# Antibody recognition of a Rad60/SUMO-like domain

A largely polar protein surface poses a difficult chemical problem: its groups are already well served by water, and a binder must replace the hydrogen bonds it displaces. The site studied here, on a Rad60/SUMO-like domain-containing protein from Brassiceae, presented a leucine and a tyrosine among histidines, hydroxyls, amides and charges.

Target sequence: MMRSKRCRAPQEKITLKVTNLEDEGKDVYEIGVHVHLERLMLDYCQRRNLDYTTLSFIFNGTFIRPLQTPAQLMMENDDIIDTVMDQGSAGTNEGTA

Starting antibody Fv: VH: QVQLQESGPGLVKPSETLSLTCTVSGFSISGNYWHWVRQAPGKGLEWLGVIDGDNTEHYNTPFTSRLTISVDTSKNQFSLKLSSVTAADTAVYYCARLKTGAFDHWGQGTLVTVSS VL: EIVLTQSPDFQSVTPKEKVTITCRASQSARRELHWYQQKPDQSPKLLIKHISTLESGIPSRFSGSGSGTDFTLTINSLEAEDAATYYCQQDLMTPFTFGQGTKLEIK

Predicted structure:
Amino acid sequence: MMRSKRCRAPQEKITLKVTNLEDEGKDVYEIGVHVHLERLMLDYCQRRNLDYTTLSFIFNGTFIRPLQTPAQLMMENDDIIDTVMDQGSAGTNEGTA
Amino acid sequence: QVQLQESGPGLVKPSETLSLTCTVSGFSISGNYWHWVRQAPGKGLEWLGVIDGDNTEHYNTPFTSRLTISVDTSKNQFSLKLSSVTAADTAVYYCARLKTGAFDHWGQGTLVTVSS
Amino acid sequence: EIVLTQSPDFQSVTPKEKVTITCRASQSARRELHWYQQKPDQSPKLLIKHISTLESGIPSRFSGSGSGTDFTLTINSLEAEDAATYYCQQDLMTPFTFGQGTKLEIK
Repeated sequence: MMRSKRCRAPQEKITLKVTNLEDEGKDVYEIGVHVHLERLMLDYCQRRNLDYTTLSFIFNGTFIRPLQTPAQLMMENDDIIDTVMDQGSAGTNEGTA
Repeated sequence: QVQLQESGPGLVKPSETLSLTCTVSGFSISGNYWHWVRQAPGKGLEWLGVIDGDNTEHYNTPFTSRLTISVDTSKNQFSLKLSSVTAADTAVYYCARLKTGAFDHWGQGTLVTVSS
Repeated sequence: EIVLTQSPDFQSVTPKEKVTITCRASQSARRELHWYQQKPDQSPKLLIKHISTLESGIPSRFSGSGSGTDFTLTINSLEAEDAATYYCQQDLMTPFTFGQGTKLEIK
């Protein structure tokens, strides 16, 4: 028999904290470790009434891409995701190279 | 060197299921994002969906009820099943890899015709 | 969904001319905008990723520019083998989308 279709942890969940732009508080999320992080990023923007296209989400110094999962980035409970305003969408006339 | 190859029947009858396999060589299917993209004759490219090596998938909205993408790690393959096909599903079907934001590897494409 | 609209749909061009193709996004795609070349009966080939980064092996006559919602692919001094259809594509958010394509023919 093949592996039982992978002993992928069935919807194991972790708690992540997203640093918000306005009050530097942390929004808390519980997310499955095999769920695309786009889901969290869109929900954060919806809850905060922010334009998703204006924000970048950063973990361990790199931008989170939409299809990445907590497991792929090796995230652990209480890890912090930072947000930064995208310079190109914040009204600046100059793209950063 | 990564190579992708689509395989499957080129002719499918209306209301049946279109089934294709992409065989990946030169890379492990784990650790990458595997996509299906199609192109109707004379038309542009349409993204269908994605799966990764942990069986996490996402489908383009019009296809969520008809599309299944799956991975077989023992054969280093991923596959597409599209149910209840009509003539509108006639297209060249491509498998492709996305790793750092862009589709850097594509299969050669396989034409699937939906016809009685 | 981010809709990408290319211009022109079709252009007949003479070798050695400069060719400009534009891609307009319905919402900002930030830097997640890529360009592909597709020759007849071939699969697409990545030319440029993240607006302006040339993929390995792509001739330097190809360049990309833009930001936010307006992006441009430029071919400086067109060659005959550049006759193809060109697509922009975004992966900022799902569903990932392509422009409708711009077909270049050589006069």

Residues are numbered sequentially along each chain. All structures, and every gain, loss or tie in binding, were computed rather than measured.

In the starting model, heavy-chain Tyr33 and Val50 and light-chain Phe96 gathered around target Leu67, while heavy-chain Tyr33 and Asp52 hydrogen-bonded to target Gln72. Light-chain Thr94 engaged target Glu38, and light-chain Arg30 reached a target strand. Each mutant was made from the best design so far, called the parent sequence.

## Alanine in place of heavy-chain Gly53

The mutant with alanine in place of Gly53 was expected to bind about as well as the parent sequence, which was retained. Glycine, in CDR-H2, had no steady contact, and the added methyl only grazed target Gln72. Neighbouring heavy-chain Asp52 switched its hydrogen bond from target Gln72 to His36, apparently an even trade.

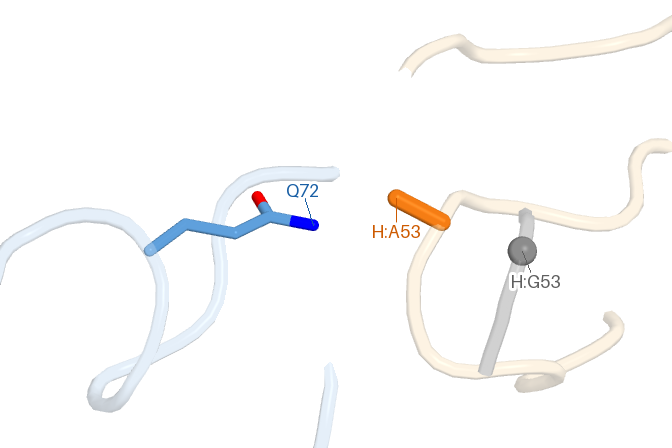
Alanine (orange) in place of heavy-chain Gly53 (gray, overlaid on the new pose), with target Gln72 (blue). The close-ups each come from a single predicted structure, whose polar contacts are dashed; the text follows the consensus of the predictions, so the two can differ.

## Leucine in place of light-chain Arg30

Against the parent sequence, leucine in place of Arg30 lost heavily on predicted affinity. This CDR-L1 arginine had rested against target Thr53 and Asp86 and hydrogen-bonded to Ser56 and the Leu55 backbone. The mutant could not be placed reliably, plausibly because a short hydrocarbon side chain supplies neither that reach nor those bonds.

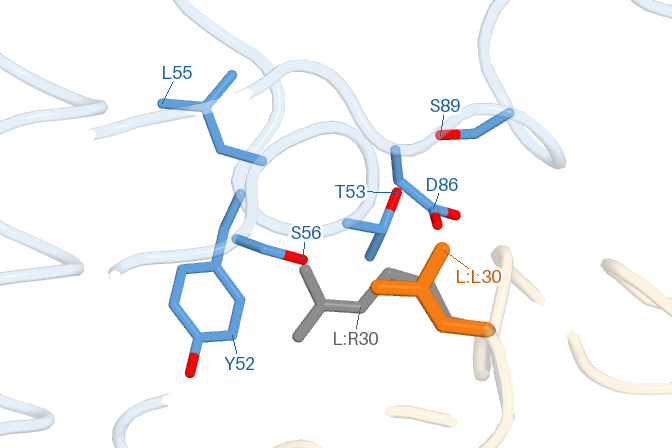
Leucine in place of light-chain Arg30, overlaid on the parent pose with target Thr53, Leu55, Ser56 and Asp86.

## Valines in place of light-chain Arg30 and Met93, arginine in place of Thr94

Valines in place of Arg30 and Met93, with arginine in place of Thr94, seemed to hurt computed binding severely. No dependable pose emerged. The substitutions removed side chains that had engaged the target's Leu55 strand, Tyr52 and Glu38, respectively, so the damage could not be assigned to any one.

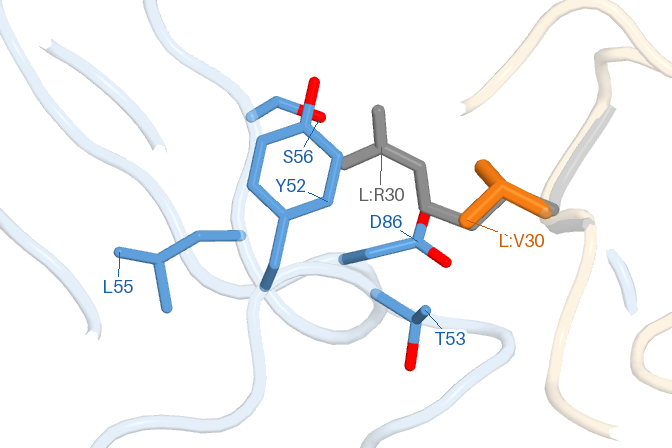
Valine in place of light-chain Arg30, overlaid on the parent pose with target Tyr52, Leu55 and Asp86.

## Asparagine in place of heavy-chain Gly53

Built from the parent sequence with asparagine in place of Gly53, this mutant was the weaker predicted binder. Unlike glycine, the amide hydrogen-bonded to target Gln72. The pose shifted and gained other contacts, including a salt bridge from light-chain Asp91 to target Arg65. These additions left the decline unexplained.

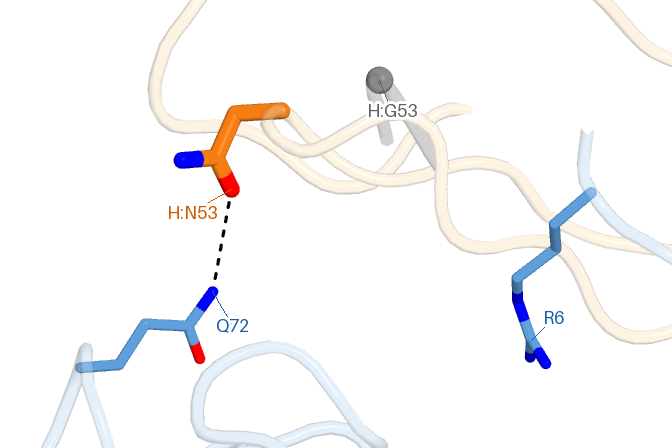
Asparagine in place of heavy-chain Gly53, with target Arg6 and Gln72.

## Serine in place of heavy-chain Asp52

What serine in place of Asp52 did to predicted binding was reduce it sharply. The aspartate had hydrogen-bonded to target Gln72, and without it the binding geometry became uncertain. A shorter, neutral hydroxyl was probably a poor substitute for the carboxylate as an acceptor.

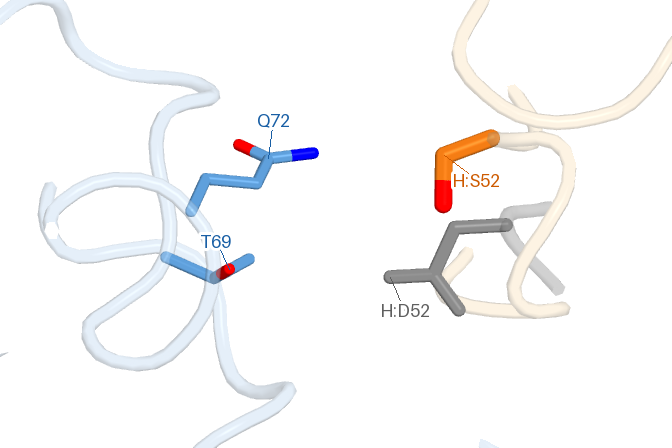
Serine in place of heavy-chain Asp52, with target Thr69 and Gln72.

## Tyrosine, aspartate and leucine in place of heavy-chain Asn55 and Glu57 and light-chain Arg31

With tyrosine in place of heavy-chain Asn55, aspartate in place of heavy-chain Glu57 and leucine in place of light-chain Arg31, the modelled complex strengthened. This mutant became the parent sequence.

Position 55 gave up a backbone hydrogen bond to target Arg8 and only brushed Lys5. Position 57, formerly skimming target His36, formed a salt bridge with Lys5. Position 31 exchanged a faint contact with target Thr96 for packing against Gly91. As the pose shifted, target Arg65 gained a hydrogen bond to the heavy-chain Thr100 backbone and a salt bridge to light-chain Asp91, while light-chain Arg30 left target Thr53. No single substitution could be credited.

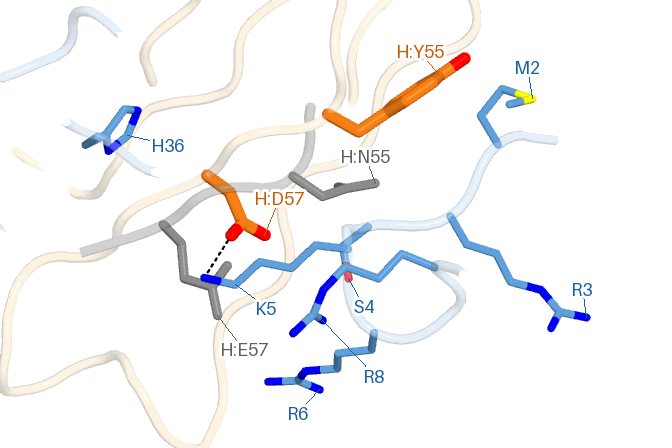
Tyrosine and aspartate in place of heavy-chain Asn55 and Glu57, with target Lys5, Arg8 and His36.

## Tyrosine in place of light-chain Thr94

The mutant with tyrosine in place of Thr94 was expected to bind far less tightly than the parent sequence. This CDR-L3 threonine had lain against target Glu38, hydrogen-bonding through both backbone and side chain. Tyrosine yielded no trustworthy pose; its bulky ring probably carried the hydroxyl too far out to serve the same purpose.

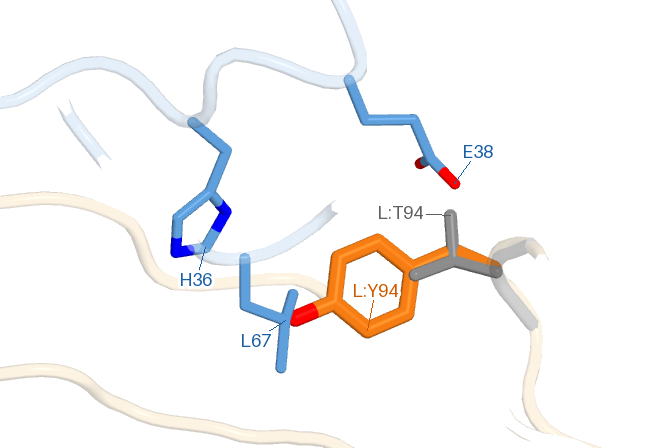
Tyrosine in place of light-chain Thr94, overlaid on the parent pose with target His36, Glu38 and Leu67.

## Asparagine in place of light-chain Arg30

Against the parent sequence, asparagine in place of Arg30 lost on predicted affinity. Arginine's salt bridge to target Asp86 and hydrogen bond to the Leu55 backbone gave way to a hydrogen bond with Ser56. Taken with the leucine mutant, this suggested that polarity met part of the need, but length and positive charge also mattered.

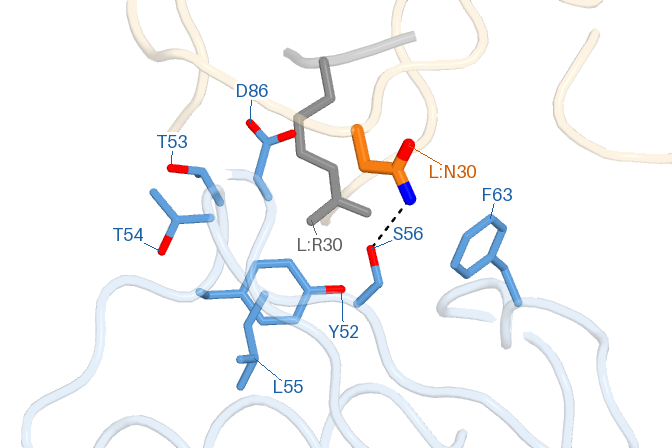
Asparagine in place of light-chain Arg30, with target Leu55, Ser56 and Asp86.

## Arginine in place of heavy-chain Thr100

Arginine in place of Thr100 appeared to hurt computed binding badly. The backbone of this CDR-H3 residue had hydrogen-bonded to target Arg65. Added bulk and positive charge may have crowded or repelled that partner, although the mutant's pose was too uncertain to tell.

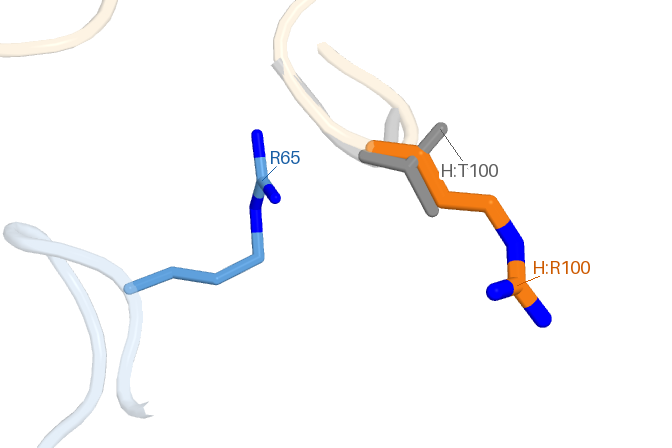
Arginine in place of heavy-chain Thr100, overlaid on the parent pose with target Arg65.

## Histidine in place of heavy-chain Thr56

Histidine in place of Thr56 made a weaker predicted binder than the parent sequence. Like threonine, it hydrogen-bonded to the target His34 backbone and lay against His34 and His36. It also bonded to the His34 ring and reached target Thr69. However, the pose moved and heavy-chain Asp54 lost its packing against target His34, suggesting that the larger side chain was accommodated at a cost.

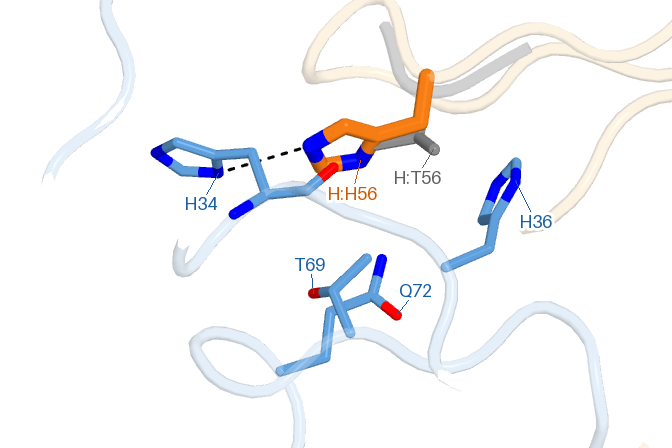
Histidine in place of heavy-chain Thr56, with target His34, His36 and Thr69.

## Tryptophan, valine and threonine in place of heavy-chain Tyr33 and light-chain Leu31 and Ser52

Together, tryptophan in place of heavy-chain Tyr33, valine in place of light-chain Leu31 and threonine in place of light-chain Ser52 did essentially nothing to predicted binding. None was carried forward. Tryptophan preserved the packing against target Leu67 and Gln72 and the bond to the Leu67 backbone, but lost the Gln72 hydrogen bond. Valine met target Ala90 instead of Gly91, and light-chain position 52 remained without steady contact. Another aromatic thus seemed tolerable, at least in this combination.

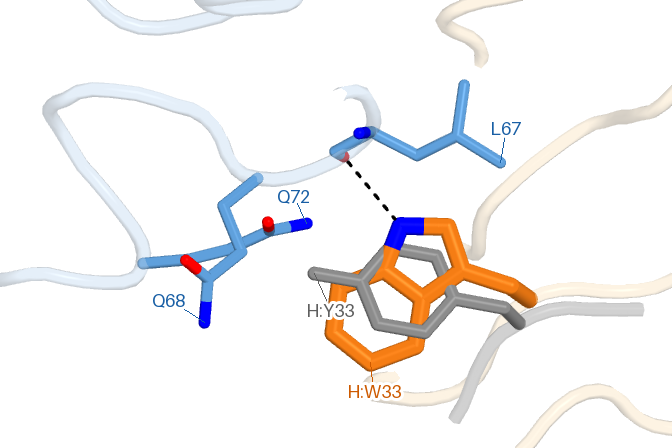
Tryptophan in place of heavy-chain Tyr33, with target Leu67, Gln68 and Gln72.

## Asparagine in place of heavy-chain Tyr55

Owing to asparagine in place of Tyr55, the modelled complex strengthened, and this reversion became the parent sequence. A marginal contact with target Lys5 gave way to one with Arg8, the pose shifted, and light-chain Asp91 lost its salt bridge to target Arg65. The contacts did not explain the gain, but the result implied that the earlier improvement had come from one or both of tyrosine's companion substitutions.

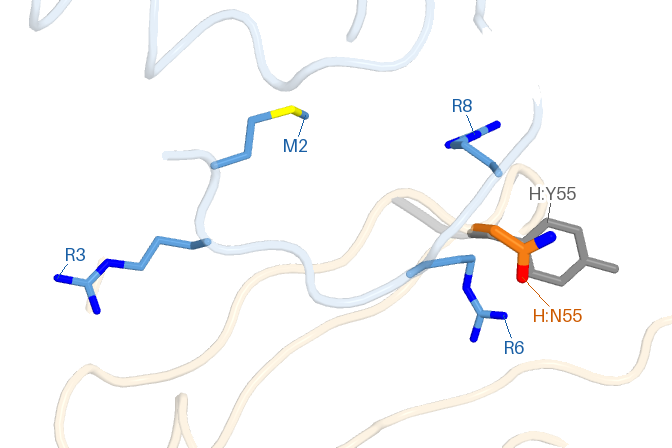
Asparagine in place of heavy-chain Tyr55, with target Arg3, Arg6 and Arg8.

## Glycine, threonine and lysine in place of heavy-chain Asn55, Asp57 and His58

The mutant with glycine in place of Asn55, threonine in place of Asp57 and lysine in place of His58 was expected to bind much less tightly. The original residues had only skimmed target Arg8, Lys5 and His36, and their replacements gave no reliable pose. A more positive loop beside the target's basic N-terminus, or added flexibility from glycine, might have been responsible.

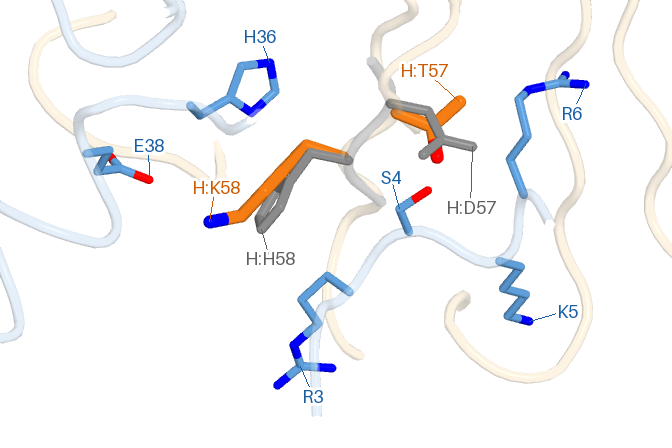
Threonine and lysine in place of heavy-chain Asp57 and His58, overlaid on the parent pose with target Lys5, His36 and Glu38.

## Aspartate in place of heavy-chain Leu98

Against the parent sequence, aspartate in place of Leu98 won on predicted affinity and was carried forward. The CDR-H3 leucine had made no steady target contact, and aspartate merely grazed target Leu67. So faint a contact between a charged residue and a hydrophobic one did not account for the improvement.

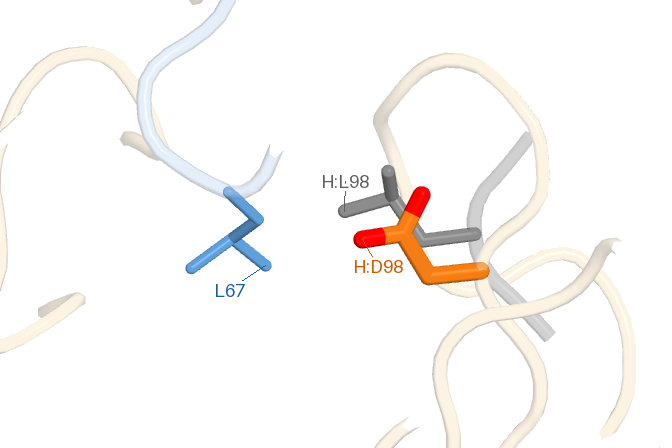
Aspartate in place of heavy-chain Leu98, with target Leu67.

## Aspartate in place of heavy-chain Tyr33

Aspartate in place of Tyr33 seemed to hurt computed binding. It still lay against target Leu67 but lost both packing and hydrogen bonding with Gln72. Since the tryptophan-bearing mutant had tolerated losing that hydrogen bond, the broad aromatic surface was probably the more important feature.

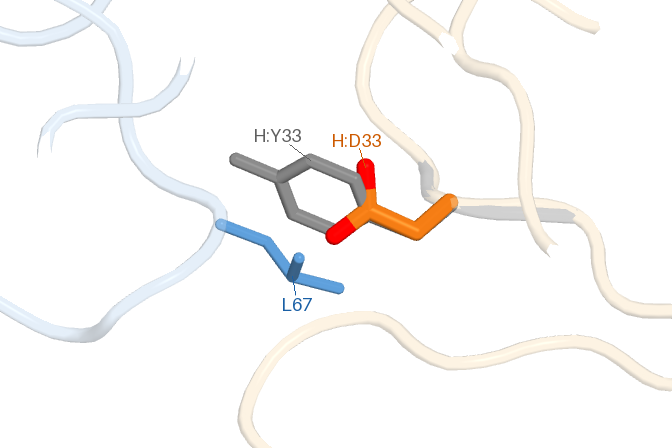
Aspartate in place of heavy-chain Tyr33, with the parent overlaid on the new pose beside target Leu67.

## Alanine in place of light-chain Thr94

Built with alanine in place of Thr94, this mutant was a far weaker predicted binder than the parent sequence. The backbone hydrogen bond to target Glu38 survived, but the side-chain bond and packing disappeared. A new backbone bond from heavy-chain Asn55 to target Arg8 did not compensate. Together with the tyrosine result, this pointed to a need for a closely positioned hydroxyl.

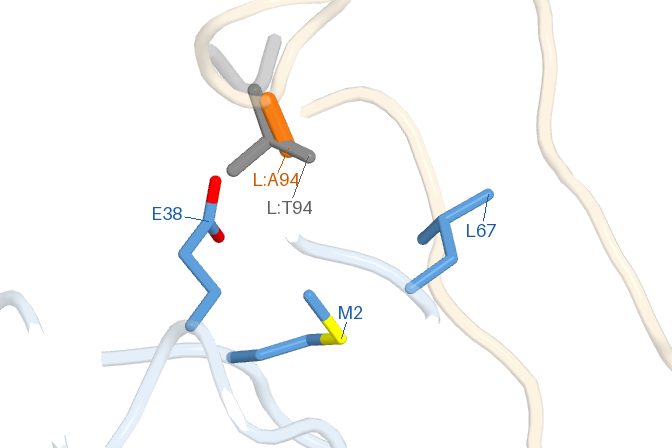
Alanine in place of light-chain Thr94, with target Met2, Glu38 and Leu67.

## Arginine in place of heavy-chain Asp54

The effect of arginine in place of Asp54 was to reduce predicted binding. Both residues rested against target His34, so the contacts offered no explanation. Reversing the charge near the target's basic N-terminal segment may have been unfavourable.

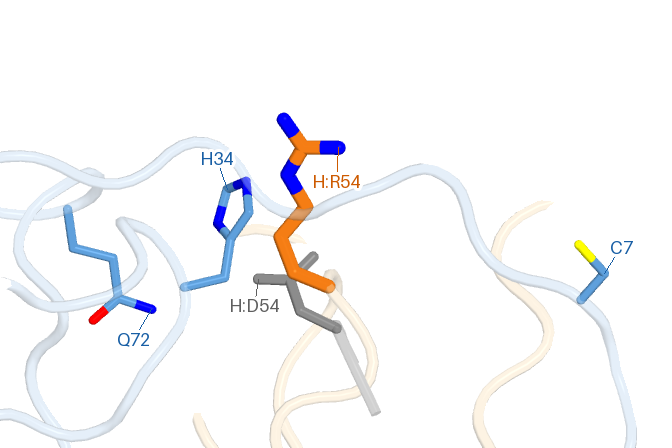
Arginine in place of heavy-chain Asp54, with target Cys7, His34 and Gln72.

## Glutamine in place of light-chain Ser28

With glutamine in place of Ser28, the modelled complex stayed about as strong as before, and the parent sequence was kept. Serine had brushed target Thr53; glutamine extended equally faint contacts to Thr54 and Asp86. Light-chain Arg30 gained a hydrogen bond to the target Thr53 backbone without evident benefit.

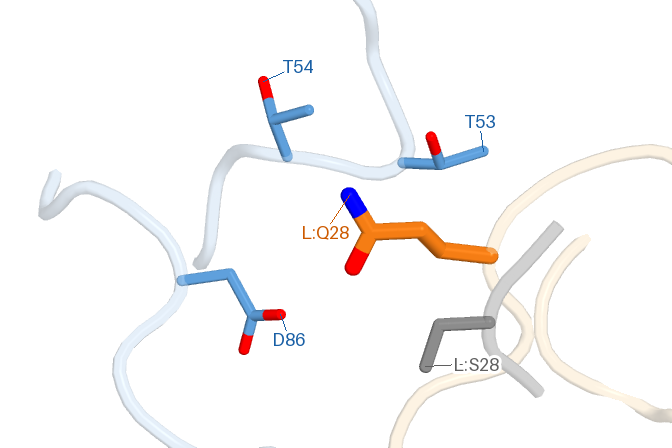
Glutamine in place of light-chain Ser28, with target Thr53, Thr54 and Asp86.

## The resulting sequence and the site's preferences

The best design carried aspartates in place of heavy-chain Glu57 and Leu98, and leucine in place of light-chain Arg31. Its predicted binding was far better than that of the starting Fv, and its interface was modelled with confidence.

Final sequence: VH: QVQLQESGPGLVKPSETLSLTCTVSGFSISGNYWHWVRQAPGKGLEWLGVIDGDNTDHYNTPFTSRLTISVDTSKNQFSLKLSSVTAADTAVYYCARDKTGAFDHWGQGTLVTVSS VL: EIVLTQSPDFQSVTPKEKVTITCRASQSARLELHWYQQKPDQSPKLLIKHISTLESGIPSRFSGSGSGTDFTLTINSLEAEDAATYYCQQDLMTPFTFGQGTKLEIK

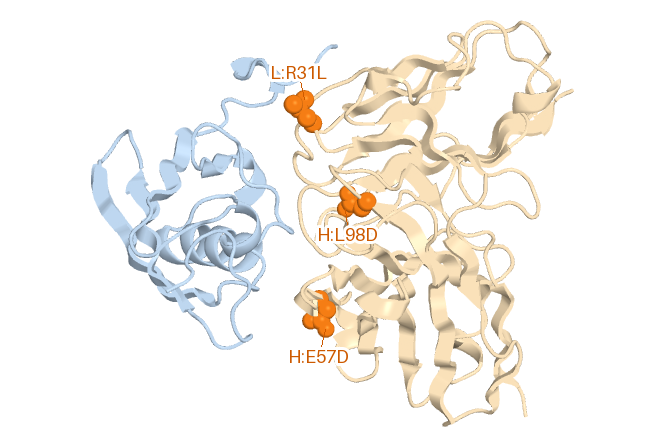
The final complex, with the target pale blue, the antibody pale orange and side chains differing from the start as orange spheres.

The predictions favoured a small hydrophobic centre supported by well-placed polar groups. At the centre was an aromatic at heavy-chain position 33, meeting target Leu67 alongside heavy-chain Val50 and light-chain Phe96, neither of which was varied. Around it, they favoured a long, cationic light-chain Arg30 for target Asp86 and the Leu55 backbone, and a carboxylate at heavy-chain position 52 for target Gln72. Compact threonines at light-chain position 94 and heavy-chain position 56 suited target Glu38 and His34, respectively.

The predictions disfavoured shortening these anchors, enlarging the threonines or placing arginine at heavy-chain positions 54 and 100. Extra hydrogen bonds alone were no assurance of tighter predicted binding, and preserving the fit of the existing polar pairs was the safer course.